# Mutational analysis of a nanobody against archaeal 6-carboxytetrahydropterin synthase

The starting design was a 125-residue nanobody, modelled with all three CDR loops against a largely helical surface of an archaeal 6-carboxytetrahydropterin synthase.

Target sequence: MISRRIYWRGEVSAAHRLELPYPSKCTDLHGHNYLIEIWATGELDETGMIIDYAEIKRSVSRYDHAFLNDMLEQPTAEQMAGAINESLRVPNVTELTVRVWEDRDSYAEVRWVREGH

Starting nanobody: QVQLQESGGGLVQAGGSLRLSCAASGRTLRFFAMGWFRQAPGKEREFVATIAPKPSNTYYTDSVKGRFTISRDNAKNTVYLQMNSLKPDDTAVYYCAAEPPSPYPRLREEEVQYWGQGTQVTVSS

Structure prediction before any mutation:
């Protein structure tokens, strides 16, 4: 029984404004350099890959130089991680973890496991 | 395996209304931009409408603006297209489409990750 996993990391720069139900200075425009880490477990396809690194890079690059409020329901690291995770659930992937660092001290992480695995 | 299934198509007289539904199965597409394309006989498939993960963020092709309304219900994993004041020129097969989040206001056909099989809308005079 062999388990195979790939790892990818990259950075994007994006901006957001939190939409809170109460007055807060956190509702001002903020920019971050996000570090994104991805672990994908799965089976090899006919080209010998679980998922193409170019596909991962393309999915993550959608956020580079973007205003997150236009892309996500709420422009949070949690939803960014969820959205990237959701887009990369290609057929050969059976487990997928996306970690999004908002700064050097804080991250959000979404782990998905395909049903039956 | 994600499947998009359209429903609500049919025959309607000009000036009438139809509501299309697109249900996603297999898993949630909460974070996807969703939308509709259409293809009339002998023509290229064309963009109709987009709704972002944030439901208030919508975009329409000019020919349907003011007549069509796109909405989504994330709890039901379903997207709707309310089509009012229908015209014979709206006759087409309507396809549901899903694209990962994008900074662009409309779906891009080449970036669509999941397609539905289509539902026929026919508007008679």
């Amino acid at each position: 029984m062999i388990s195979r996993r790939i790892y990818w990391r990259g950075e994007v720069s994006a901006a957001h404004r939190l939409e809170l139900p109460y007055p807060s200075k956190c509702t001002d425009l903020h920019g971050h350099n996000y570090l994104i880490e991805i672990w994908a477990t799965g089976e090899l396809d006919e080209t010998g890959m679980i998922i193409d690194y170019a596909e991962i890079k393309r999915s993550v690059s959608r956020y580079d130089h973007a205003f997150l409020n236009d892309m996500l329901e709420q422009p949070t690291a949690e939803q960014m991680a969820g959205a990237i995770n959701e887009s990369l659930r290609v057929p050969n992937v059976t487990e997928l973890t996306v970690r999004v660092w908002e700064d050097r001290d804080s991250y959000a992480e979404v782990r998905w496991v395909r049903e039956g695995h | 395996q994600v499947q998009l299934q359209e429903s609500g198509g049919g025959l309607v007289q000009a000036g009438g209304s139809l509501r299309l539904s697109c249900a996603a199965s297999g898993r949630t597409l909460r974070f996807f931009a969703m939308g509709w394309f259409r293809q009339a006989p002998g023509k290229e498939r064309e963009f109709v409408a987009t709704i972002a993960p944030k439901p208030s963020n919508t975009y329409y092709t000019d020919s349907v603006k003011g007549r069509f309304t796109i909405s989504r219900d994330n709890a039901k994993n379903t997207v709707y297209l309310q089509m009012n004041s229908l015209k014979p020129d709206d006759t087409a097969v309507y396809y549901c489409a899903a694209e990962p989040p994008s900074p662009y206001p409309r779906l891009r056909e080449e970036e669509v990750q999941y397609w539905g099989q289509g539902t026929q809308v026919t508007v008679s005079s």

In CDR1, F31 and F32 lay along the target helix carrying E86 and S87. CDR2 reached target D70, M71 and L72, while CDR3 held target R62 through salt bridges from E99 and E111 and backbone hydrogen bonds from P100 and P101. Numbering is sequential along each chain and follows no antibody scheme. All structures and binding outcomes were computational estimates, and none was measured.

## 1. F31S and K54V

Binder F31 rested against target Q79, G82, A83 and E86, and binder K54 formed a salt bridge with target E19. The double mutant ranked far worse than the starting design, which remained the incumbent, or best design so far. No reliable pose emerged; losing the ring, the charge or both could explain this.

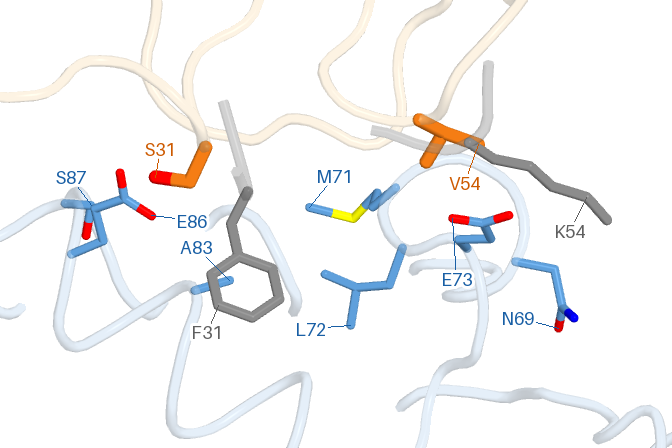
F31S and K54V near target M71, L72, E73, A83 and E86, with old side chains gray, new ones orange and target residues blue. The close-ups each come from a single predicted structure, whose polar contacts are dashed; the text follows the consensus of the predictions, so the two can differ.

## 2. F32Y

F32Y added a hydroxyl to a ring that touched target E86 and S87. The mutant ranked about level with the incumbent and was not kept. Tyrosine contacted only E86, suggesting that the S87 contact mattered little here.

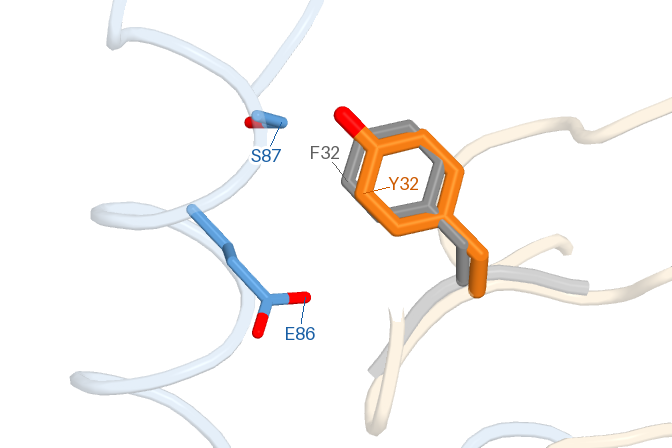
F32Y beside target E86 and S87.

## 3. P100V

Binder P100 lay against target R62 and S87, its backbone hydrogen-bonded to that arginine. Valine was predicted to weaken binding greatly, and the complex became uncertain. Proline restricts backbone rotation and probably held CDR3 in a shape that received R62.

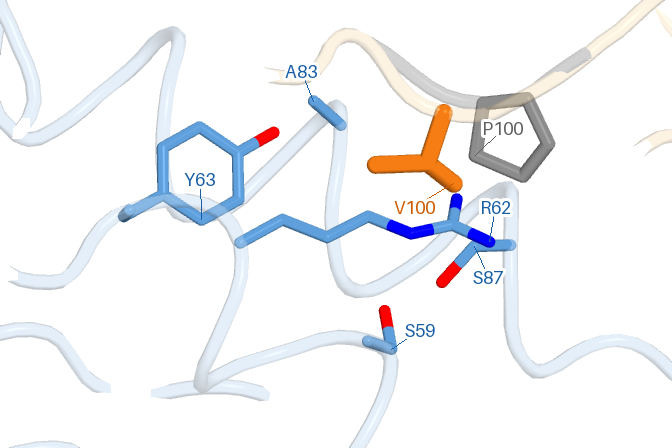
P100V with target R62, Y63, A83 and S87.

## 4. E111Y

E111Y replaced a glutamate that paired with target R62. This mutant scored far below the incumbent and could not be placed with confidence. A bulky, neutral ring apparently could not substitute for the salt bridge.

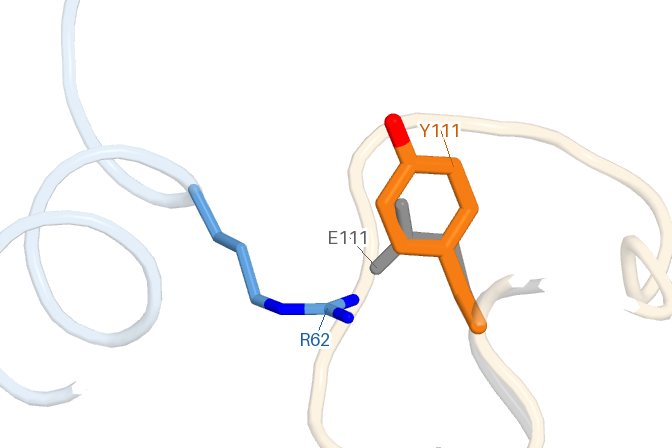
E111Y laid onto the incumbent's pose beside target R62.

## 5. L29N and P100D

Binder L29 only grazed target E86, whereas binder P100 engaged target R62 and S87. Together the mutations ranked far worse, leaving no dependable pose. Loss of the proline may have sufficed, as in mutant 3, but L29N was not tested separately.

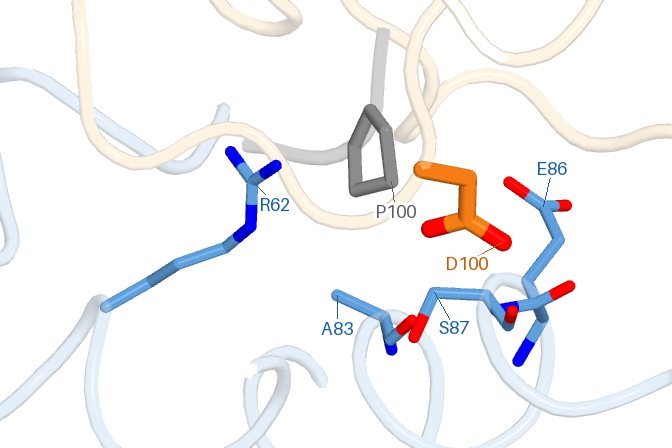
P100D laid onto the incumbent's pose with target R62, A83, E86 and S87.

## 6. F31Y

F31Y modified the ring covering target Q79, G82, A83 and E86. The mutant ranked better and became the incumbent. Tyrosine preserved that packing and the backbone hydrogen bond to E86, so the contacts did not explain the gain. Small helix residues such as glycine and alanine generally leave room for either ring.

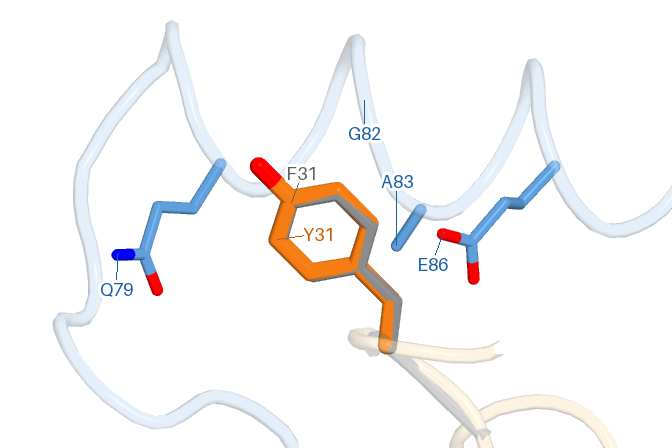
F31Y against target Q79, G82, A83 and E86.

## 7. Y31F and Q113R

Y31F restored phenylalanine on the target helix, and Q113R replaced a glutamine hydrogen-bonded to the backbone of target S87. The pair scored far below the incumbent. The ring still packed and arginine kept the S87 bond, but binder residues 30 and 31 lost their backbone bonds to target E86, and binder F32 and P101 lost some packing. Reversion alone should merely have undone the previous gain, so Q113R probably added a cost.

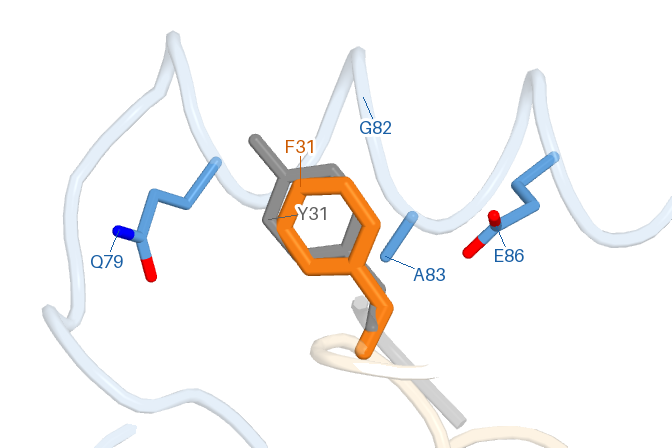
Y31F against target Q79, G82, A83 and E86.

## 8. P53A

In CDR2, P53 leaned on target M71. Alanine left the ranking essentially unchanged and was not adopted. It made only marginal contact with M71, implying that this packing was dispensable.

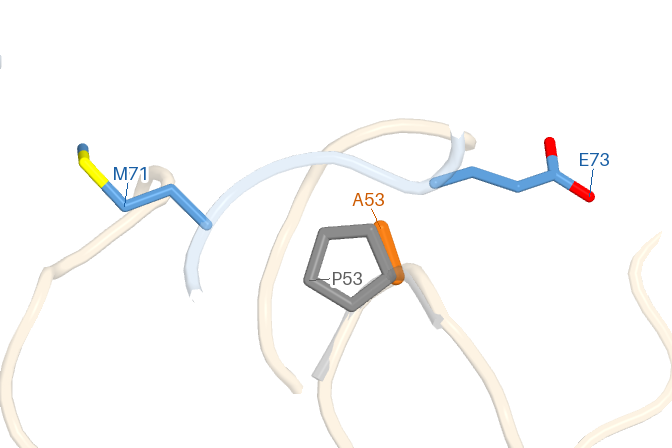
P53A near target M71 and E73.

## 9. P103S

P103S altered a CDR3 proline that also rested on target M71. The mutation was predicted to weaken binding. Serine merely brushed target A66 and M71, and binder P101 lost contact with target L72. A small, polar, more flexible residue probably covered this hydrophobic patch less well.

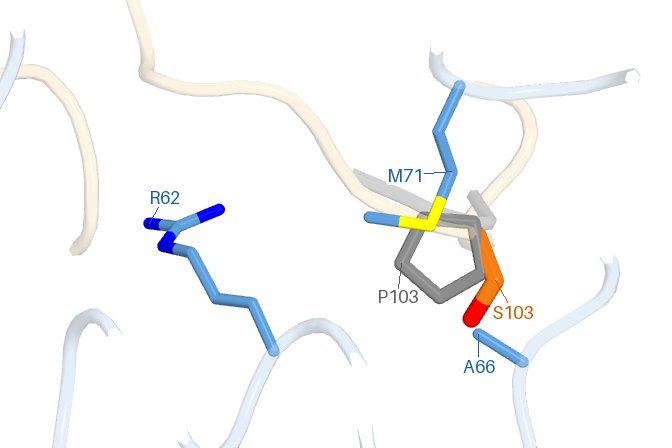
P103S with target R62, A66 and M71.

## 10. Y31P and Y114N

Binder Y31 spanned the target helix from Q79 to E86, while binder Y114 scarcely reached target R89. Mutating both gave a far worse rank and no credible pose. Exchanging the well-packed ring for proline was the likelier cause, although the two effects were not separated.

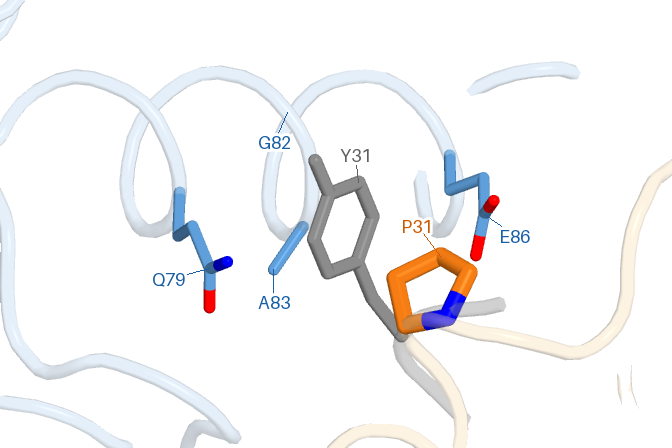
Y31P laid onto the incumbent's pose with target Q79, G82, A83 and E86.

## 11. L29D, P53L, P100F and P103V

These mutations replaced a leucine skimming target E86 and three binder prolines: P53 and P103 on target M71, and P100 on target R62 and S87. The mutant scored far below the incumbent, with its placement unresolved. This agreed with earlier losses at positions 100 and 103, without isolating either.

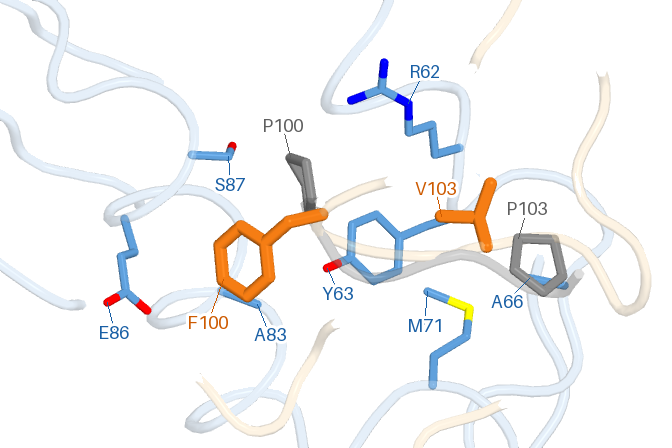
P103V and P100F among target R62, Y63, A66, M71 and S87.

## 12. R27P and A52R

Binder R27 hydrogen-bonded to the backbone of target E86 but pressed against the like-charged target R89; binder A52 had no consistent contact. The mutant scored above the incumbent, and both mutations were carried forward.

The new proline met target W112, and the new arginine hydrogen-bonded to the backbone of target D70. Binder T28 gained a hydrogen bond to target E86, although target R62 lost its packing with binder E99 and its bond to binder P100. Relief of charge repulsion, the added CDR2 bond or both may have helped.

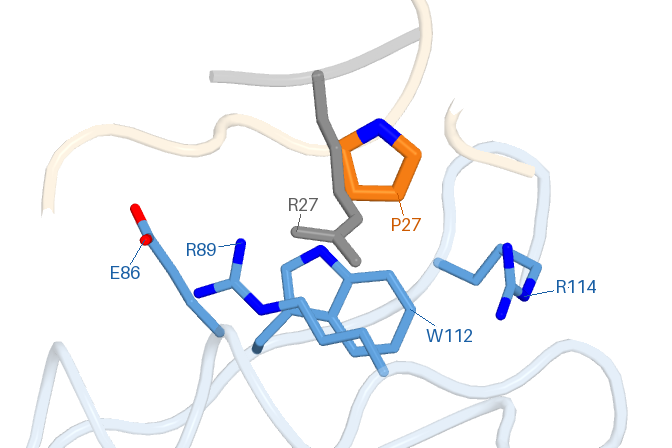
R27P with target E86, R89, W112 and R114.

## 13. R30Y, F32Y, A33M and Q113H

In the incumbent, the backbone of R30 bonded to target E86, F32 touched target E86 and S87, A33 had no stable partner, and Q113 bonded to the backbone of target S87. The four mutations were predicted to strengthen binding, and all were retained.

Binder Y30 and Y32 kept their predecessors' contacts, M33 still lacked a partner, and H113 packed against target S87. Binder Y31 gained contact with target L72 and a hydrogen bond to target Q79, and binder L29 settled against target E86, while the recent P27 and T28 contacts disappeared. CDR1 may have seated more favorably, but no single mutation could be credited.

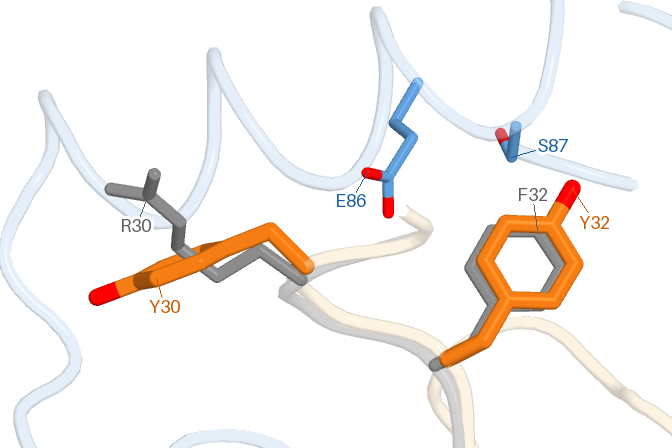
F32Y and R30Y beside target E86 and S87.

## 14. Y30S

Binder Y30 engaged target E86 through its backbone. With serine the design scored about the same, and the incumbent stood. The hydrogen bond survived, though binder E99 lost its packing against target R62. The ring at position 30 therefore seemed unnecessary.

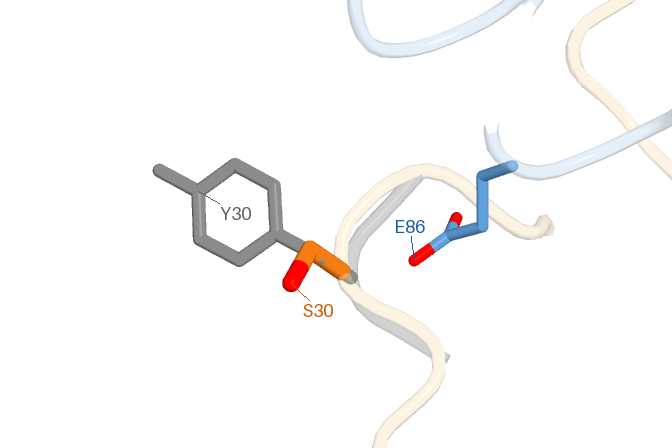
Y30S beside target E86.

## 15. Y30R, Y31D, P100E and E111Q

Binder Y30 and Y31 both bonded to target E86, with Y31 also covering the adjacent helix surface, while binder P100 and E111 held target R62. This combination ranked far worse and yielded no trustworthy complex. Removing the ring, proline and salt bridge together probably disrupted both regions.

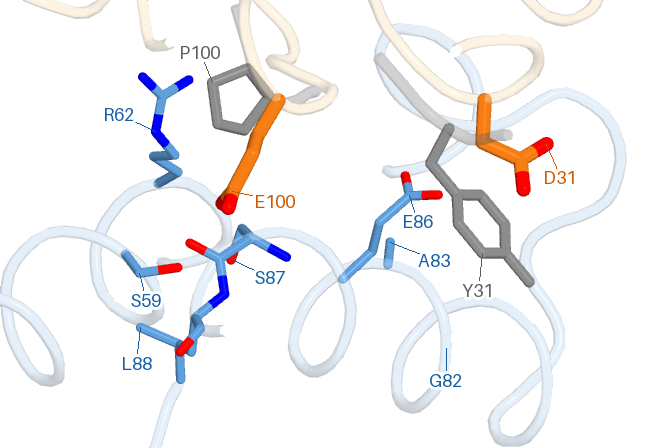
Y31D and P100E laid onto the incumbent's pose with target R62, G82, A83, E86 and S87.

## 16. Y31F and P100I

Binder Y31 packed on the target helix and hydrogen-bonded to its Q79, and binder P100 contacted target R62 and S87. Replacing both was predicted to weaken binding severely, and no convincing pose remained. Phenylalanine at position 31 had supported a pose before, which pointed to P100I as the likelier main cause.

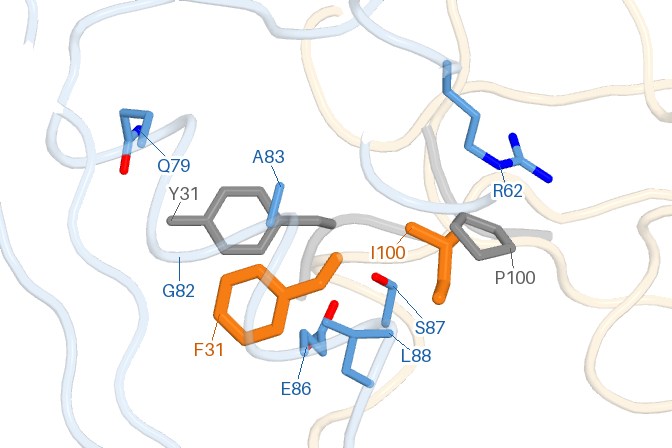
Y31F and P100I laid onto the incumbent's pose with target R62, Q79, A83, E86 and S87.

## The final design and the target's preferences

Mutant 13 was the best overall and ranked far better than the start, with a confidently predicted interface. It carried R27P, R30Y, F31Y, F32Y, A33M, A52R and Q113H.

Final nanobody: QVQLQESGGGLVQAGGSLRLSCAASGPTLYYYMMGWFRQAPGKEREFVATIRPKPSNTYYTDSVKGRFTISRDNAKNTVYLQMNSLKPDDTAVYYCAAEPPSPYPRLREEEVHYWGQGTQVTVSS

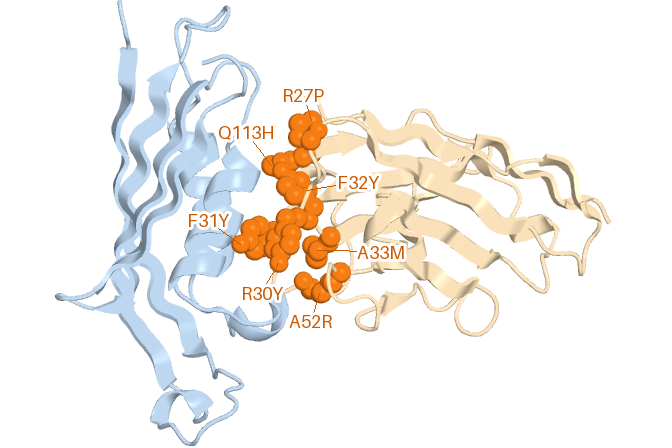
The final complex, with the target pale blue, the binder pale orange and side chains that differ from the start as orange spheres.

The predictions favored a binder that served three target regions. The helix from Q79 to S87 suited an aromatic residue at binder position 31, preferably tyrosine. Target R62 was best met by proline at binder position 100 and an acidic side chain at 111, accompanied by E99 and P101, which were never varied. The hydrophobic patch around target M71 favored proline over serine at binder position 103.

Proline at binder position 27, arginine at 52 and histidine at 113 were favored only as parts of combinations, while positions 30, 32 and 53 tolerated the single mutations tried. The predictions argued against replacing binder P100, removing the ring at 31 or neutralizing E111 and, less certainly, against arginine at 113.